# Varying a nanobody against a MoaD family protein

The target was a MoaD family protein from a Candidatus Bathyarchaeota archaeon.

Target sequence: MHQNYINGKHINGYSESFQETDIRKFHTNLLEAGLTKLRVKVEYIGHIKEMIRSGREEELEIVEGASLADLLSMLAEKYGEPFRKAVYEPGSSDVKQSFIITVNGYLLNQLSGGVETKLKHGDHVILMSVVSGG

Starting nanobody, numbered sequentially along the chain: QVQLVESGGGLVQPGGSLRLSCAASGFSFHVHPMYWVRQPPGKGLEWVSGINHEGDAAIYADSVEGRFTIIRDNDKKMVYLQMTSLKTEDTAVYYCAKGTIDVSYSGLVYEGQGTQVTVSS

The two are predicted to dock like this:
């Protein structure tokens, strides 16, 4: 799995001093040094599975206090433009009306905080892309 | 939209000091680790420093350890880089970068124009 450097401007030409392994090592050490973390399971259903490389589900350890919106943003950074096009309205951070998200079986509109709902340890998030609108 | 605005760069003599600032918006600043990276003239990006989301742990590249200090203010959504004992090798465009909330994934986001630091006698 390649480390993804996501920049709103294209930054190419990694130097020998800017190695993927070095950044991963520092990032991991930093988070472990001061981190309270949550374990969250993400399951992918429908067309969105084709746009990710980790299969139909993955378990993530994330920073305590992170919201569903933070999780989606992180996954968009991780999987890139194909993920963004599946989940978000073009040029926006608004989730598509046709995209289905649940947290522990509750739909997005059933969550009192919507996308800003804080995740908890053990949460199960389902991300589902459908072809027909509602 | 993630926005990162760097400032505080300038021309300084070797041995001098500068403090860089980064104003952040468009994301949950308080849960993201933050980083400084730099691009020396004619070279690619170099990692400089990182700070955890609470601001109580920081790490540095070997070339700057002991000379640079990364600081954050979660109330103001600011990141700072206090630079001392500057060397000509520190000349670069400095960028603020947002890390990921995923413990096992090290992707960074750079959105700003950067701030130029020039160290020359």
């Amino acid at each position: 799995m390649h480390q993804n450097y996501i920049n709103g401007k294209h930054i190419n030409g990694y130097s020998e001093s800017f190695q993927e392994t070095d950044i991963r090592k520092f990032h991991t050490n930093l988070l472990e040094a001061g981190l309270t973390k949550l374990r969250v399971k993400v399951e992918y259903i429908g067309h969105i599975k084709e746009m990710i490389r980790s299969g139909r589900e993955e378990e993530l350890e994330i920073v305590e206090g992170a919201s569903l919106a933070d999780l989606l943003s992180m996954l968009a950074e991780k999987y890139g433009e194909p993920f963004r096009k599946a989940v978000y309205e073009p040029g926006s951070s608004d989730v598509k009306q046709s995209f289905i998200i649940t947290v522990n079986g509750y739909l997005l509109n059933q969550l009192s905080g919507g996308v800003e709902t804080k995740l908890k340890h053990g949460d199960h998030v389902i991300l589902m892309s459908v072809v027909s609108g509602g | 939209q993630v926005q990162l605005v760097e400032s505080g760069g300038g021309l300084v003599q070797p041995g001098g000091s500068l403090r860089l600032s980064c104003a952040a918006s468009g994301f949950s600043f308080h849960v993201h680790p933050m980083y400084w990276v730099r691009q020396p003239p004619g070279k690619g990006l170099e990692w400089v420093s990182g700070i955890n989301h609470e601001g109580d742990a920081a790490i540095y590249a070997d070339s700057v350890e002991g000379r640079f200090t990364i600081i954050r203010d979660n109330d103001k959504k600011m990141v700072y880089l206090q630079m001392t004992s500057l060397k000509t090798e520190d000349t670069a465009v400095y960028y603020c970068a947002k890390g990921t909330i995923d413990v096992s994934y090290s992707g960074l986001v750079y959105e700003g124009q950067g701030t130029q630091v020039t160290v020359s006698s």

Nothing here was measured; every structure and every effect on binding was a computed prediction.

## 1. H53N

Binder His53, in the CDR2 loop, rested against target Leu35 and Val63. The H53N variant was predicted to be better able to bind the target, and it became the parent sequence for the next mutations.

Asn53 only grazed those two residues, and the binder shifted its pose. The smaller side chain may have let it settle more favorably, though the contacts alone did not explain the gain.

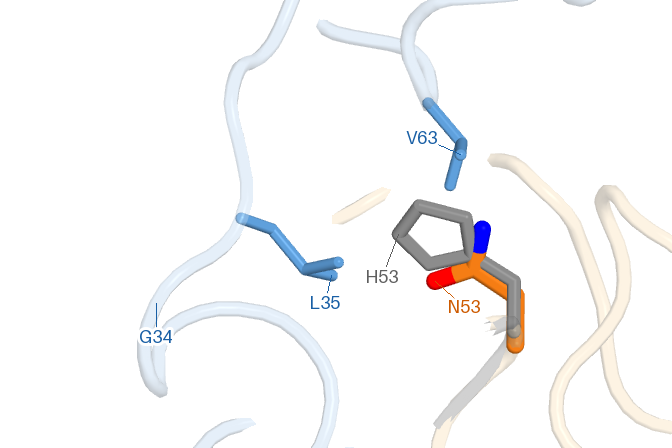
H53N near target Gly34, Leu35 and Val63, with the old side chain gray, the new one orange and target residues blue. Each close-up shows one of several predicted models, with close polar atoms joined by dashes; a bond that most other predictions lack is treated as absent in the text.

## 2. I101L

Binder Ile101, in CDR3, lay against target Ile62, Val63, Asp70 and Met74, and its backbone hydrogen-bonded to that of Val63. With I101L in place, modelled binding was far worse, and the parent sequence was kept.

The variant could not be placed reliably on the target. Leucine is as hydrophobic as isoleucine but branches farther from the backbone, so this site between a target strand and helix probably selected for shape.

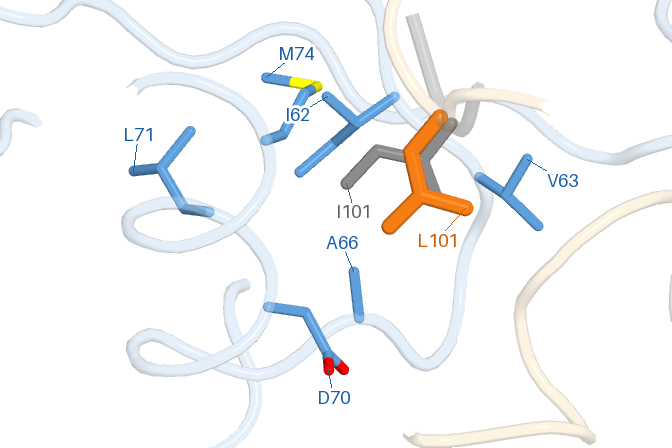
I101L among target Ile62, Val63, Asp70 and Met74.

## 3. H32E, I51W and S106T

Binder His32 in CDR1 had no stable contact, Ile51 in CDR2 brushed target Leu30, and Ser106 in CDR3 met target Arg24 and His27. Engineered into the parent sequence, these mutations greatly loosened predicted binding and were dropped.

No dependable pose emerged. The added charge or the bulky tryptophan could have disturbed the loops, but their effects could not be separated.

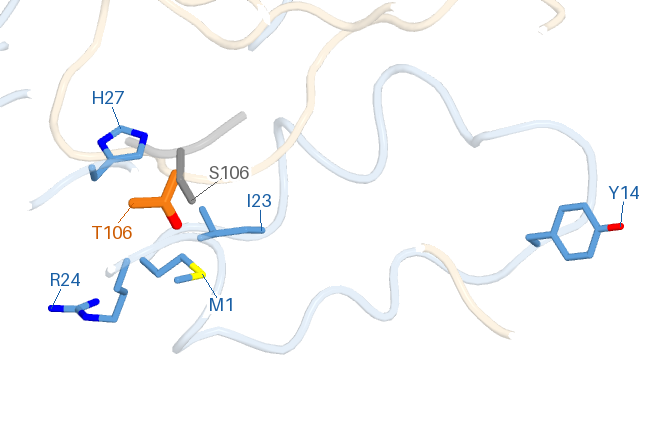
S106T beside target Ile23, Arg24 and His27.

## 4. I101L, Y105I and L108I

In the binder's CDR3, Ile101 sat between target Val63 and Met74, Tyr105 made a backbone hydrogen bond to target His27, and Leu108 touched target Phe18 and Ile23. Modelling indicated severely impaired binding, so the parent sequence stood.

The binder's position was uncertain. I101L alone had been similarly damaging, so this variant revealed little about the other two mutations.

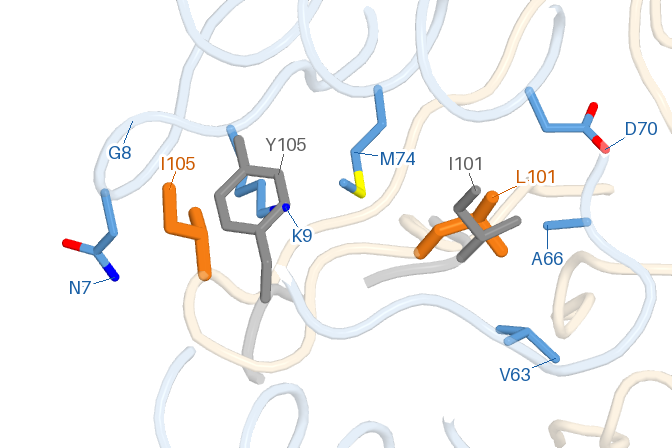
I101L and Y105I with target Asn7, Lys9, Val63 and Met74.

## 5. I101F, D102K and Y110L

Binder Ile101 and Asp102 both touched target Met74, with a backbone hydrogen bond also linking Asp102 to target His27. Binder Tyr110, ending CDR3, met target Ile6 and His10. The mutations were expected to leave the nanobody binding far less tightly and were discarded.

No trustworthy complex resulted. Phenylalanine may have crowded the isoleucine site, or lysine may have been repelled by target Lys78.

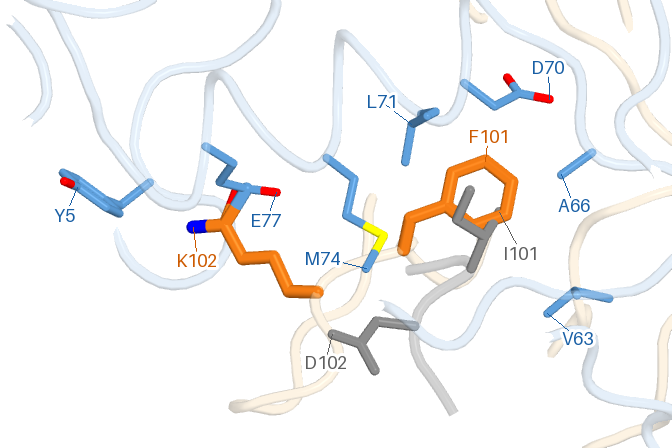
I101F and D102K near target Val63, Asp70, Met74 and Glu77.

## 6. V31K, V103N and Y105L

Binder Val31 in CDR1 touched target Gly65. Binder Val103 contacted target Lys37, Glu61 and Ile62, pairing backbones with Glu61, while binder Tyr105 had its backbone bond to target His27. The variant was predicted to be much less able to bind, and the parent sequence remained.

Its contacts could not be assigned reliably. Valine favors the extended backbone needed for strand pairing more than asparagine does, making V103N one possible cause.

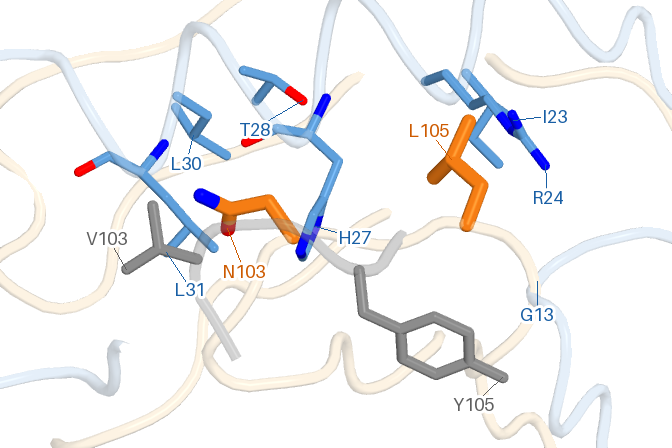
V103N and Y105L laid onto the parent's pose, with target His27, Thr28, Leu30 and Leu31.

## 7. V31Y, G50H and D102V

Binder Val31 lay against target Gly65, binder Gly50 skimmed target Leu30 from the edge of CDR2, and binder Asp102 engaged target His27 and Met74. With these mutations in place, computed binding was far worse, and none was retained.

The model found no convincing arrangement. Rings replacing small residues at positions 31 and 50 may have lacked room, although neither was tested alone.

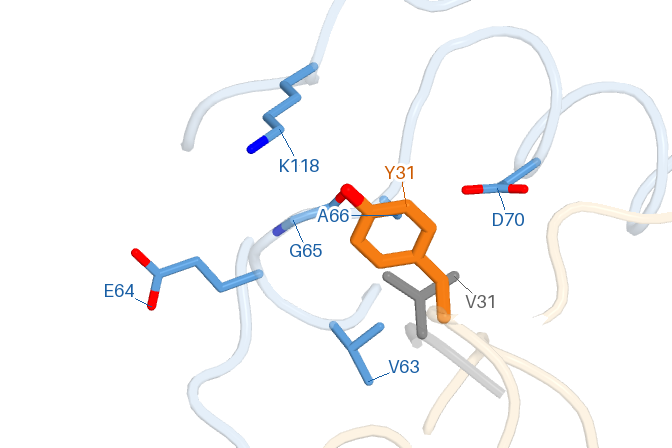
V31Y beside target Glu64, Gly65 and Ala66.

## 8. G107P

Binder Gly107 in CDR3 made no lasting target contact. Introducing G107P roughly preserved predicted binding, and the parent sequence stayed unchanged.

Pro107 reached target Tyr5. The loop apparently tolerated proline's rigidity, but the added contact brought no clear benefit.

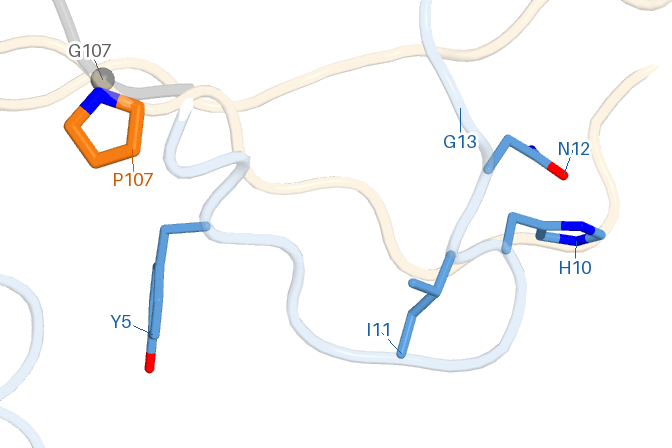
G107P near target Tyr5, His10 and Ile11.

## 9. I51V, T100V and Y105F

Binder Ile51 lightly touched target Leu30. In CDR3, Thr100 leaned on target His27, to which binder Tyr105 made a backbone hydrogen bond. The calculation gave heavily impaired binding, and the variant was set aside.

Although the mutations looked conservative, the pose was unresolved. Two removed hydroxyl groups that might have supported the loop or its hydrogen bonding, but the parent's contacts did not identify a cause.

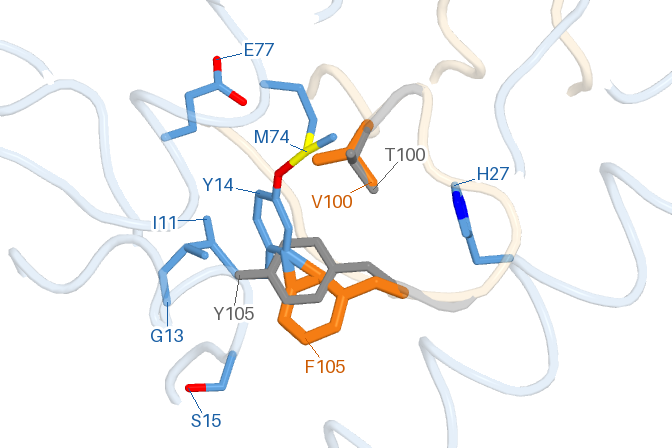
Y105F and T100V with target Tyr14, His27, Met74 and Glu77.

## 10. D102R

Binder Asp102 touched target Met74 and had a backbone hydrogen bond to target His27. By prediction, D102R left the nanobody binding less tightly, so aspartate stayed.

In a shifted pose, Arg102 met target Leu60 and Met74, lacked the His27 bond and approached target Lys78. Repulsion between these positive charges plausibly contributed, outweighing a new contact between binder Tyr35 and target Phe26.

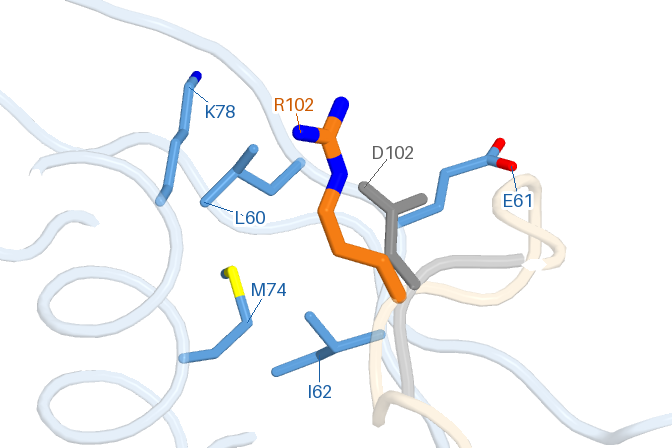
D102R beside target Leu60, Met74 and Lys78.

## 11. S28F, V31Y and L108A

In the binder's CDR1, Ser28 hydrogen-bonded to target Asp70 and Val31 touched target Gly65; in CDR3, Leu108 met target Phe18 and Ile23. The variant was modelled as far less able to bind and was not carried forward.

No reliable placement was found. Losing the serine hydroxyl, crowding CDR1 or trimming a hydrophobic contact could each have mattered.

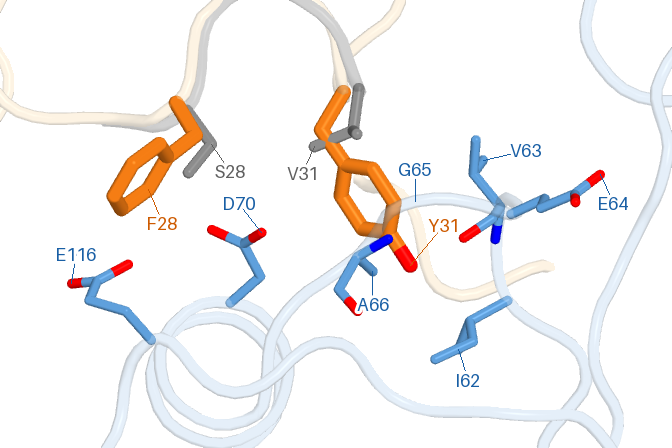
V31Y and S28F laid onto the parent's pose, near target Val63, Gly65 and Asp70.

## 12. A57V

Binder Ala57 in CDR2 scarcely reached target Leu30. With A57V in place, expected binding was about the same, and the parent sequence was retained.

Val57 touched target Ala33, and binder Tyr35 gained contact with target Ile23. Position 57 was perhaps too peripheral for extra packing to count.

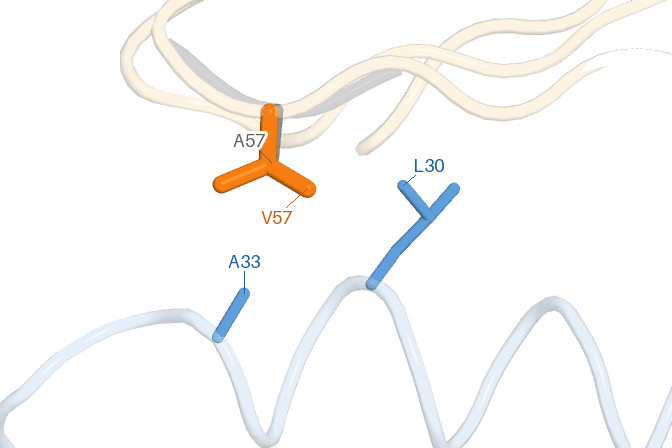
A57V with target Leu30 and Ala33.

## 13. P33I

Binder Pro33 in CDR1 sat against His27 and Leu31 on a target helix. Built into the parent sequence, P33I tightened predicted binding, and this variant became the new parent.

Ile33 contacted target Leu30 instead, while binder Val103 gained target Val63. A longer hydrophobic side chain may have suited the helix's leucine-rich face in this setting.

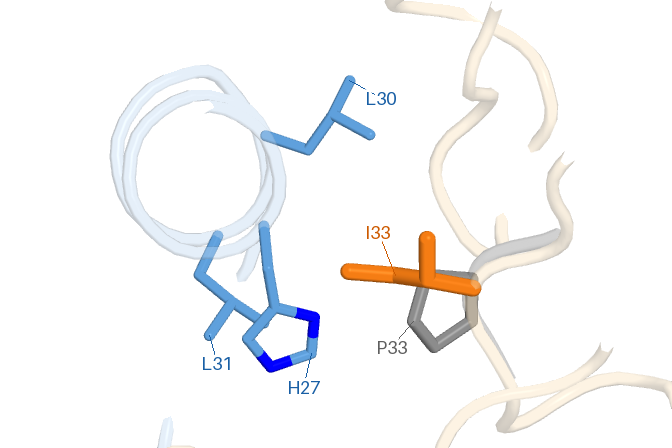
P33I beside target His27, Leu30 and Leu31.

## 14. N53H, Y105E and V109I

Binder Asn53 grazed target Leu35 and Val63. In CDR3, Tyr105 brushed target His2 and His27, and Val109 rested on target Glu77. The model indicated impaired binding, so the parent sequence held.

The pose moved: His53 met target Val63, Glu105 made a backbone hydrogen bond to target His27, and Ile109 touched target Asn4. Binder Ile33 and Tyr35 gained target Phe26, but binder Ile59, Val103 and Ser106 lost target Leu30, Leu31 and Arg24, respectively. Reversing H53N may have contributed to this rearrangement along the helix, though its share was not isolated.

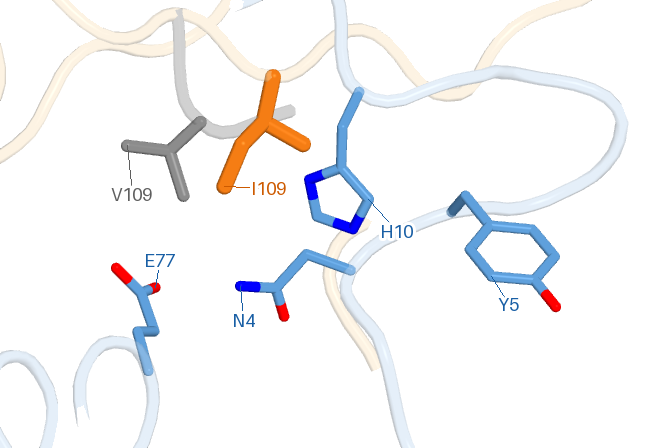
V109I near target Asn4, Tyr5, His10 and Glu77.

## 15. I33P, I59L and D102A

Binder Ile33 touched target Leu30; binder Ile59, just past CDR2, covered target Phe26, Asn29 and Leu30; and binder Asp102 met target Met74. Together, the mutations were predicted to leave the nanobody binding more tightly, and all entered the parent sequence.

The restored Pro33 touched target Leu31, Leu59 kept isoleucine's partners, and Ala102 held target Met74 while regaining the backbone bond to target His27. Binder Thr100 gained a hydrogen bond to His27 and contact with Met74, and binder Tyr35 reached target Leu30, although binder Val103 lost target Ile62 and Val63. A small, neutral residue may have suited the surroundings of Met74, but no single mutation could be credited.

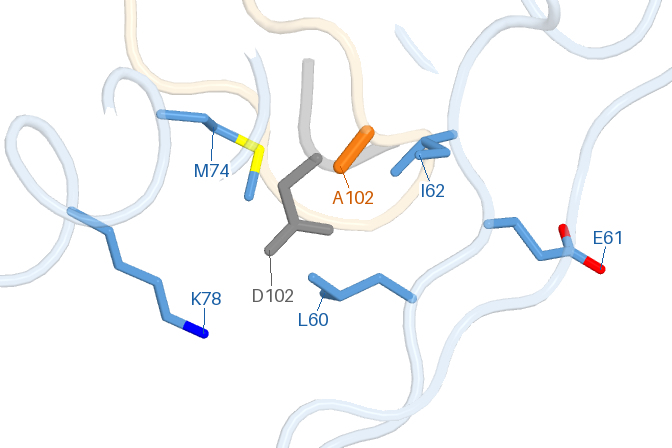
D102A with target Leu60, Ile62, Met74 and Lys78.

## 16. Y105D

Binder Tyr105 now lay against target Met74 and Lys78, besides making its backbone bond to target His27. The Y105D variant was computed to be less able to bind, and tyrosine was kept.

Asp105 made only glancing contact with His27 and Lys78. Binder Thr100 exchanged its His27 hydrogen bond for simple contact and lost Met74, while binder Val103 lost target Thr28 and binder Ile101 gained target Val63. Aspartate formed no salt bridge with the lysine and was probably too short and polar to replace the ring.

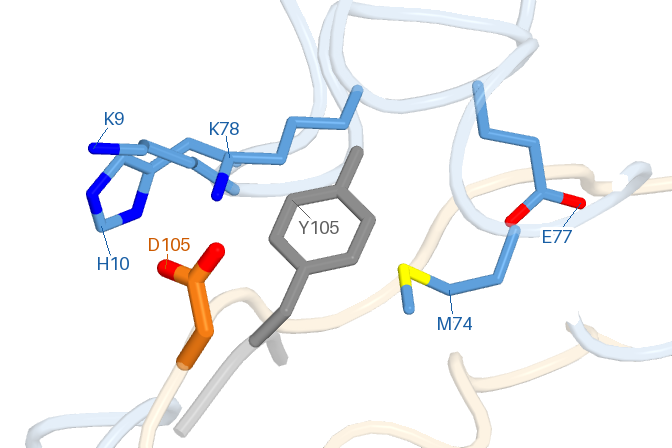
Y105D near target Met74, Glu77 and Lys78.

## 17. L59R, S104V and Y110F

Binder Leu59 covered target Phe26, Asn29 and Leu30. In CDR3, Ser104 skimmed target Leu60 and Tyr110 touched target Ile11. With these mutations in place, predicted binding was worse, and the parent sequence stood.

Arg59 retained only target Phe26, Val104 grazed target His27, and Phe110 brushed target Asn4 and Ile6. Binder Thr100, Ile101 and Val103 changed contacts as they had with Y105D, and binder Leu45 gained target Ile11. Placing a charge on a largely hydrophobic helix face was one plausible cause.

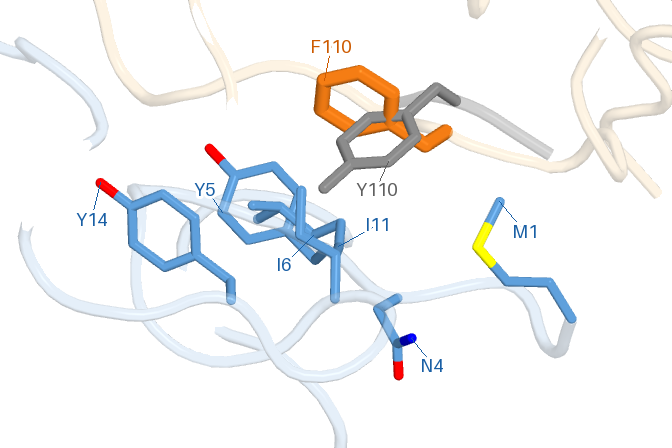
Y110F beside target Asn4, Ile6 and Ile11.

## What the target wanted from a binder

The best design was variant 15, which differed from the start by H53N, I59L and D102A. Its predicted binding was far better than the starting nanobody's, and its interface was modelled with moderate confidence.

Final sequence: QVQLVESGGGLVQPGGSLRLSCAASGFSFHVHPMYWVRQPPGKGLEWVSGINNEGDAALYADSVEGRFTIIRDNDKKMVYLQMTSLKTEDTAVYYCAKGTIAVSYSGLVYEGQGTQVTVSS

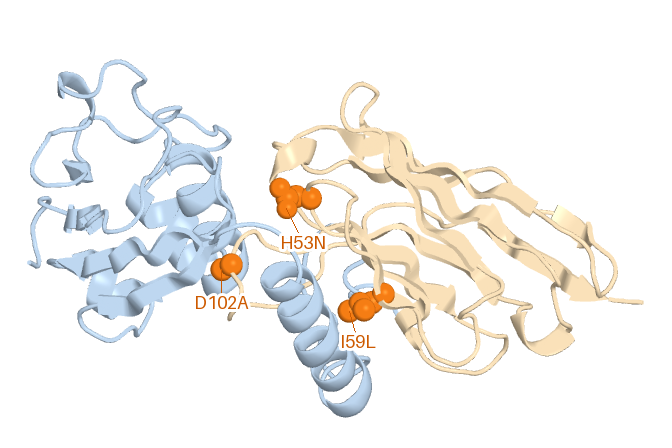
The whole final complex, with the target pale blue, the binder pale orange and side chains differing from the start as orange spheres.

The predictions favored a CDR3 whose beta-branched Ile101 and Val103 paired backbones with the target strand at Val63 and Glu61. Binder Thr100, a small Ala102 and an aromatic Tyr105 each linked target His27 to Met74, combining hydrogen bonding with packing.

Elsewhere, they favored hydrophobic cover for the target helix around Phe26 and Leu30, supplied by binder Tyr35, Trp47 and Leu59, with proline or isoleucine at binder position 33 depending on context. Asparagine was preferred to histidine at binder position 53. Binder Ser28 hydrogen-bonded to target Asp70 and binder Lys98 formed a salt bridge with target Glu77, though neither was probed alone.

The clearest binder mutations to avoid were leucine at 101, arginine at 102 near target Lys78, and aspartate at 105. Bulky aromatics at binder positions 28 and 31 and arginine at 59 also fared poorly in the predictions, but only alongside other mutations, so that evidence was weaker.